Designing a minibinder against a nuclear transport factor 2 family protein

The target was a nuclear transport factor 2 family protein from Vulcaniibacterium thermophilum, or possibly one domain of it. The site was a face of its β-sheet with the adjoining loops, approached by two helices of a 94-residue minibinder.

Target sequence: MEADAWSLEQALWTGGVETYERTLAPRALTVVPAERGLLDRAATMDAIRSAPRWSRVEMLERRDMRPRADIIVLAYRAEATREDGDAYRAWCSSVYVRERDGWRLALHQQTPLPKP

Starting binder: EEDDEDEEEEDEEEREDREVIALVFAATFQNFREYARERRREGGGNERFFQERFELLFQLFYMLFGGDEEEFREFFRQFAGEDFFFFEFLRAER

Backbone model:
């Protein structure tokens, strides 16, 4: 249990299509500040198919809470890098809901941080 | 003299939890609001597209506030501020 949500979150940063298919809720939303930053499940899957994944991520200043038995909320600062050296920092949040066969990501949001 | 530390610790944890929920809410809806405003200004807005996504977000955050409709409605009204009519339009269920 303790490894479910944080392990899922880590896997989504570096994982590909199969990871997302297993983890996204049917009506999952991804909210990021970009021109197409309000993505439903299908659009999120398309984005994962067409872009390189992060090779490394650190999740810092973590907070988790369980407002209901069937909901977990994560909040953290992400510091991620790609293989080409591109770096990205953001405050992130995720909401997981309990489905019949596991926790599923219902919401993920990213708010980019200014460079140091 | 330090006989209330356990109660103060629980109150602080509850306050911190609410601050996290408020942060998640603010970040999420700020991005939604900016995106929706930009699309409406360009004349390319799809009302169904925004209504569907706003409804999902509204339901999710309603649950995060523990299902207290009055508390959530007041928090949402304060956050919406000058965008209140826009968000009410998106939430309107006829």
């Amino acid at each position: 249990m303790e490894a479910d949500a944080w392990s899922l979150e880590q896997a989504l940063w570096t994982g590909g299509v199969e990871t997302y298919e297993r983890t996204l809720a049917p009506r999952a939303l991804t909210v990021v500040p970009a021109e197409r930053g309000l993505l439903d499940r299908a659009a999120t899957m398309d984005a994962i198919r067409s872009a390189p994944r992060w090779s490394r991520v650190e999740m810092l200043e973590r907070r988790d809470m369980r407002p209901r038995a069937d909901i977990i909320v994560l909040a953290y600062r992400a510091e991620a890098t790609r293989e080409d050296g591109d770096a990205y920092r953001a405050w992130c949040s995720s909401v997981y809901v309990r489905e019949r066969d596991g926790w599923r990501l219902a919401l993920h949001q990213q708010t980019p941080l200014p460079k140091p | 003299e330090e006989d209330d530390e356990d109660e103060e610790e629980e109150d602080e944890e509850e306050r911190e939890d609410r601050e996290v929920i408020a942060l998640v809410f603010a970040a999420t809806f700020q991005n939604f609001r900016e995106y929706a405003r930009e699309r409406r200004r360009e004349g390319g807005g799809n009302e169904r597209f925004f209504q569907e996504r706003f409804e999902l977000l509204f339901q999710l955050f309603y649950m995060l506030f523990g299902g207290d409709e009055e508390e959530f409605r007041e928090f949402f009204r304060q956050f919406a501020g000058e965008d209140f009519f826009f968000f009410e339009f998106l939430r309107a269920e006829r």

Every structure and binding effect described here was predicted by computation, not measured. All swaps were in the binder, and each candidate was made from and compared with the working design, the best so far.

1. Glutamate in place of Asp17, threonine in place of Glu34 and arginine in place of Met63 came out far ahead in the prediction. Binder Arg63 kept methionine's contact with target Ile71 and added a salt bridge to target Asp70, the likeliest source of the gain. Binder Glu17 still lay against target Met65, and position 34 stayed off the interface. All three swaps entered the working design.

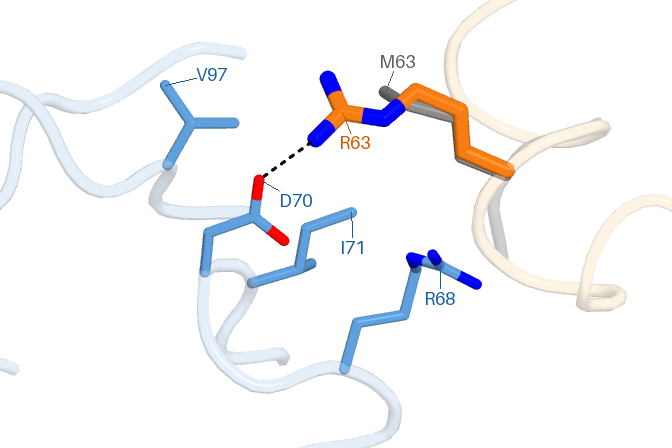
Arginine in place of Met63 near target Asp70 and Ile71, with the old side chain gray, the new one orange and target residues blue. Each close-up shows one of several predicted models, with close polar atoms joined by dashes; the text goes by what most predictions agree on, which may be fewer bonds.

2. Phenylalanine in place of both Thr28 and Tyr35, with threonine in place of Glu42, was predicted to impair binding severely. No reliable complex emerged. On the first helix, binder Thr28 had sat against target Val31 and Leu107, where a ring may not fit, and binder Tyr35 had covered target Val31 through Ala34, Gly37 and Leu38.

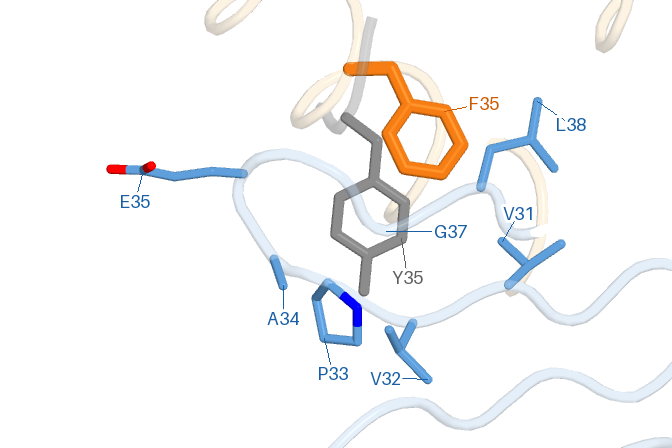
Phenylalanine in place of Tyr35, beside target Val31, Pro33 and Leu38.

3. With phenylalanine in place of Tyr35, glutamate in place of Arg39 and lysine in place of both Arg53 and Arg63, the modelled interaction got much weaker. The lysines preserved the salt bridges to target Asp40 and Asp70, and position 39 had been marginal. Binder Phe35, however, touched only target Gly37, suggesting that tyrosine's hydroxyl helped seat the ring.

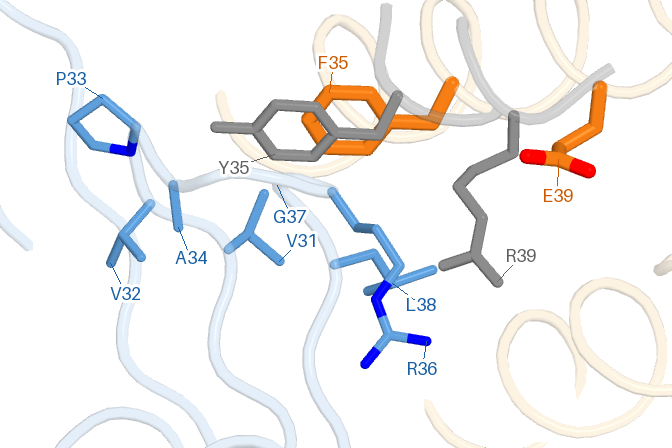
Phenylalanine in place of Tyr35 and glutamate in place of Arg39, near target Pro33, Gly37 and Leu38.

4. Arginine in place of Tyr35, alanine in place of Glu42, glutamate in place of Arg53 and proline in place of Leu64 fell far behind in the prediction. The binder's placement became uncertain. Besides losing the tyrosine, it now offered an acid to target Asp40 and risked kinking its second helix beside target Ile71.

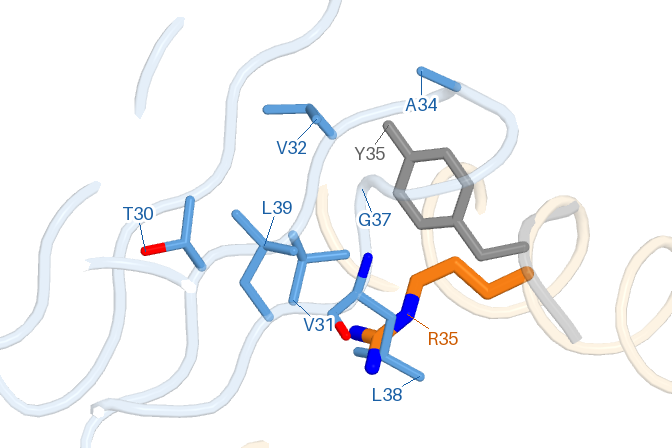
Arginine in place of Tyr35, overlaid on the earlier pose near target Val31 and Leu38.

5. Phenylalanine in place of Glu38 and methionine in place of Arg63 were predicted to destabilize the complex greatly. No dependable arrangement was found. Methionine could not pair with target Asp70, but the starting binder had docked with it, so the new ring at the interface's edge may share the blame.

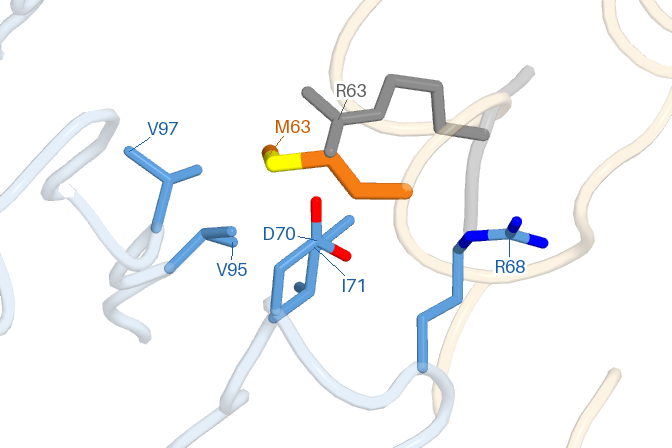
Methionine in place of Arg63, overlaid on the earlier pose near target Asp70 and Ile71.

6. Phenylalanine in place of Glu17, tryptophan in place of Leu56 and glutamate in place of Arg63 made the modelled interaction far weaker. The docking was too uncertain to interpret. Binder Glu63 would probably repel target Asp70, while bulky rings replaced side chains that had met target Met65, Arg27 and Leu29.

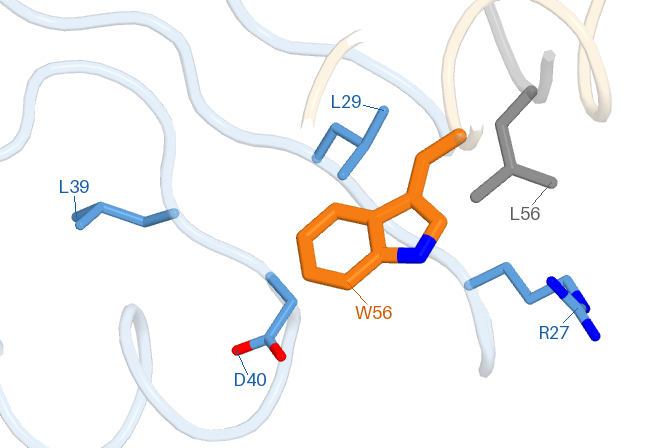
Tryptophan in place of Leu56, near target Arg27 and Leu29.

7. Phenylalanine in place of Val20 and isoleucine in place of Leu64 were predicted to improve binding. Valine had reached only target Met65, whereas the ring spread over target Arg63, Asp64, Met65, Val73 and Ala75. Binder Ile64 kept target Ile71 and added Pro67 and a backbone hydrogen bond to Arg68. Broader coverage of the sheet plausibly helped, though neither swap was tested alone. Both were carried forward.

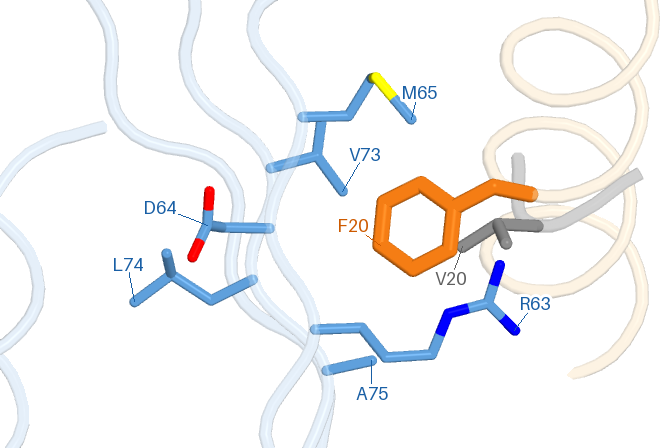
Phenylalanine in place of Val20, with target Met65, Val73 and Ala75.

8. Alanine in place of Ile21 and serine in place of Asn31 came out far behind in the prediction. The model could not place this binder with confidence. Both side chains were shorter, probably too short to replace isoleucine's packing against target Pro67 and Val73 or asparagine's hydrogen bonds to target Gln109 and Thr111.

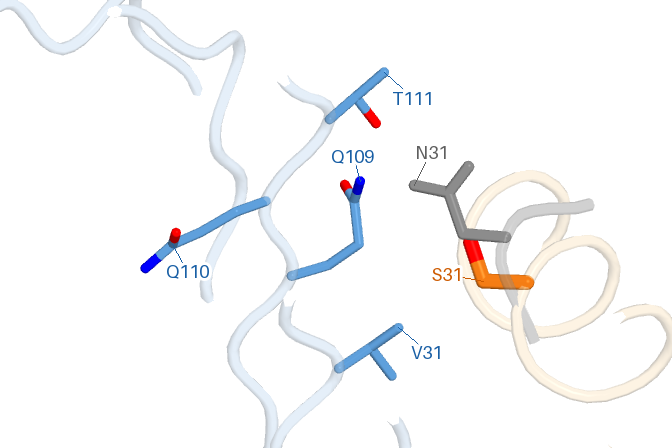
Serine in place of Asn31, near target Gln109 and Thr111.

9. With leucine in place of Glu2, arginine in place of Glu42, glutamate in place of Gly81 and alanine in place of Leu90, the modelled interaction got stronger. None of these positions had steadily touched the target. Binder Arg42 now grazed target Glu35, an opposite charge, and binder Phe61 regained a contact with target Leu107, but these small shifts did not clearly explain the gain. All four swaps joined the working design.

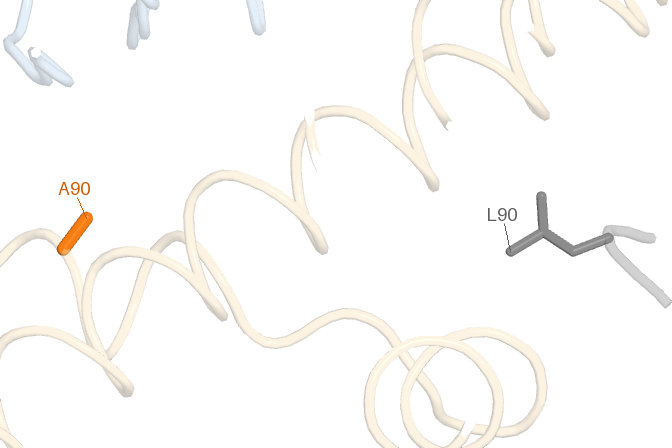
Alanine in place of Leu90, with the old binder overlaid on the new pose and no target residue close enough to draw.

10. Methionine in place of Phe20, arginine in place of Leu56 and tryptophan in place of Phe61 left predicted binding about unchanged. Binder Met20 retained only target Arg63 and Met65, and binder Trp61 left target Leu107. Binder Arg56 hydrogen-bonded to the backbone of target Arg27 and Ala28, but approached Arg27's like charge. Gains and losses may have cancelled, and the working design stood.

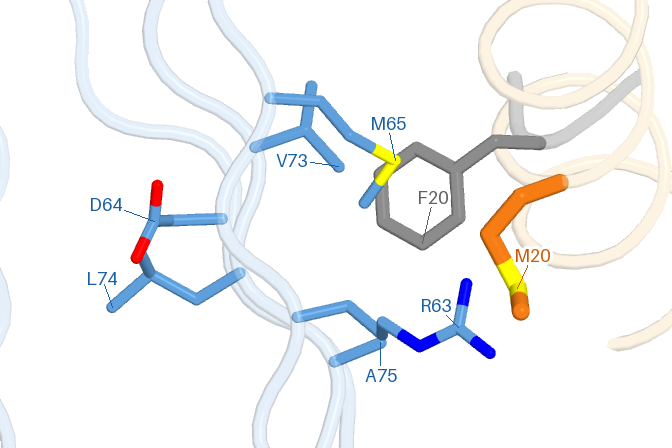
Methionine in place of Phe20, near target Arg63, Met65 and Val73.

11. Valine in place of Thr28, isoleucine in place of Tyr35 and leucine in place of Arg63 were predicted to impair binding sharply. Valine kept threonine's contacts with target Leu107 and Gln109, pointing to the other swaps. Binder Ile35 lost target Val31 through Pro33 and tyrosine's hydrogen bond to the target Gln110 backbone. Binder Leu63 gave up the salt bridge and only skimmed the target.

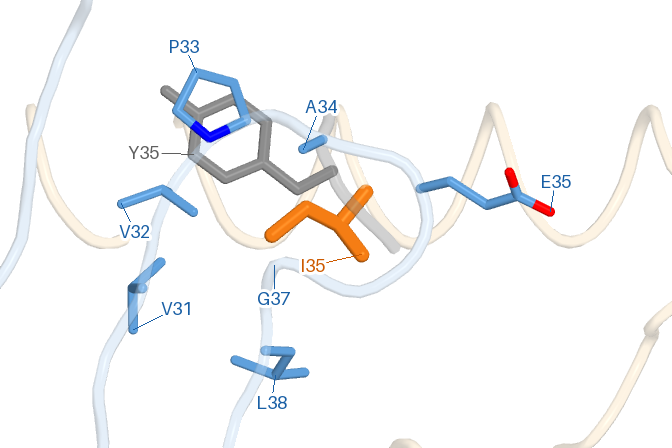
Isoleucine in place of Tyr35, with target Val31, Pro33, Gly37 and Leu38.

12. Leucine in place of Glu17, valine in place of Phe20, histidine in place of Phe32 and methionine in place of Phe49 finished far behind in the prediction. No convincing complex formed. Valine had been tolerated at position 20 earlier, so suspicion also fell on polar histidine, which replaced a hydrophobic ring against target Leu29 and Leu38.

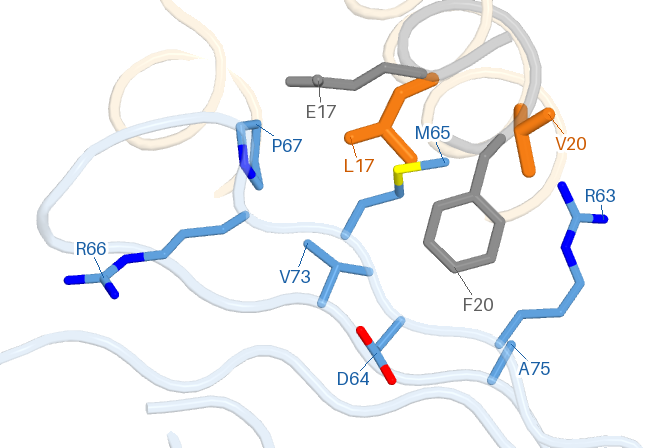
Valine in place of Phe20 and leucine in place of Glu17, overlaid on the earlier pose near target Met65, Pro67 and Val73.

13. Valine in place of Ile21, tryptophan in place of Tyr35 and glutamate in place of Leu57 were predicted to destabilize the complex severely. The binder found no well-defined position. Tryptophan may have been too large for tyrosine's niche, and glutamate would have brought a charge against the hydrophobic target Leu107.

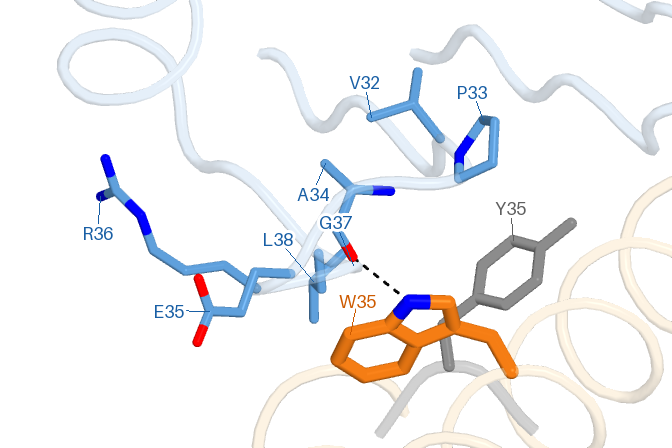
Tryptophan in place of Tyr35, near target Val32, Pro33 and Leu38.

14. Valine in place of Phe32, isoleucine in place of Leu57 and glycine in place of Phe87 weakened the modelled interaction. Binder Val32 kept target Leu38 but lost Leu29, binder Ile57 traded target Leu107 for Leu29, and binder Tyr35 slid off target Val31 and Val32. Smaller or reshaped side chains apparently loosened this cluster. Position 87 lay outside the interface.

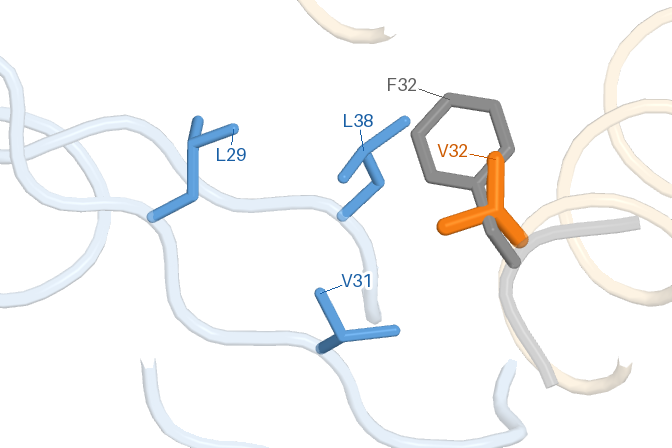
Valine in place of Phe32, with target Leu29, Val31 and Leu38.

15. Arginine in place of Phe20, leucine in place of Glu38 and aspartate in place of both Arg63 and Phe65 came out far behind in the prediction. The resulting geometry was unreliable. Binder Arg20 would have faced a largely hydrophobic patch flanked by target Arg63, and binder Asp63 the like charge of target Asp70.

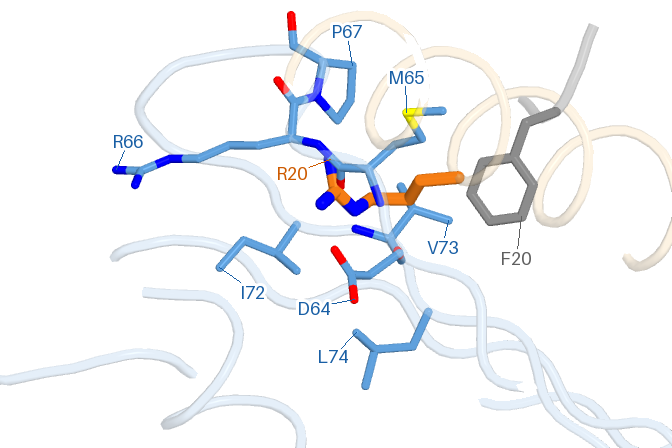
Arginine in place of Phe20, overlaid on the earlier pose near target Asp64, Met65 and Val73.

16. With tryptophan in place of both Ile21 and Phe65, leucine in place of Phe32 and glutamate in place of Tyr35, the modelled interaction got much weaker. Binder Trp21 added target Met65 and Pro67, while binder Trp65 stayed peripheral. Binder Glu35 touched only target Gly37, and binder Leu32 lost target Leu29. Losing both aromatic residues probably outweighed the new packing.

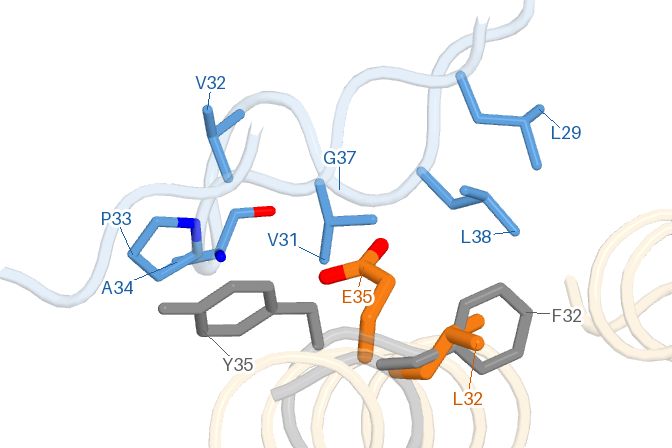
Glutamate in place of Tyr35 and leucine in place of Phe32, near target Leu29, Val31, Gly37 and Leu38.

The best design was candidate 9, which also carried the swaps from candidates 1 and 7. It came out far ahead of the start in the prediction, with a confidently modelled interface.

Final binder: ELDDEDEEEEDEEEREEREFIALVFAATFQNFRTYARERRRRGGGNERFFQERFELLFQLFYRIFGGDEEEFREFFRQFAEEDFFFFEFARAER

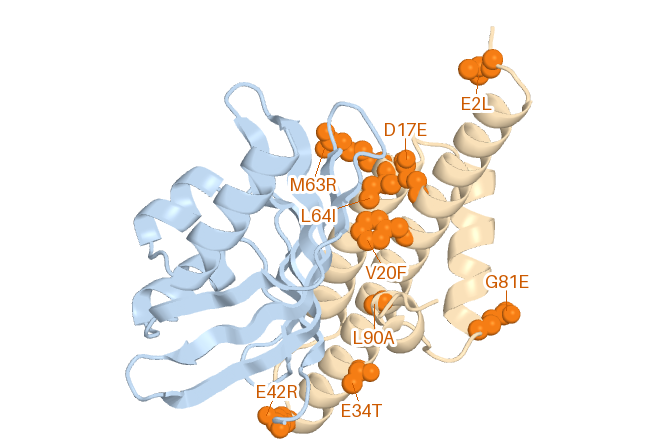
The final complex, with the target pale blue, the binder pale orange and side chains that differ from the start as orange spheres.

Swaps always came in groups, so preferences at single positions remained inferences. On the binder's first helix, the predictions favored tyrosine at 35, lying over target Val31 through Pro33 and Leu38 and hydrogen-bonding to the Gln110 backbone. They also favored phenylalanine at 32 against target Leu29 and Leu38, asparagine at 31 for target Gln109 and Thr111, and a compact side chain at 28. Position 20 suited a large hydrophobic residue over target Met65, with Ile21 and Val24 covering target Val73.

On the second helix, the predictions favored positive charges at 53 and 63, facing target Asp40 and Asp70. Between them, binder Leu57, Leu60 and Phe61 supplied hydrophobic cover for target Leu107, and binder Ile64 met target Pro67 and Ile71. The predictions argued against replacing Tyr35, even with another aromatic residue, and against shrinking Phe32, putting acids at 53 or 63, or placing charges on the hydrophobic face of the sheet.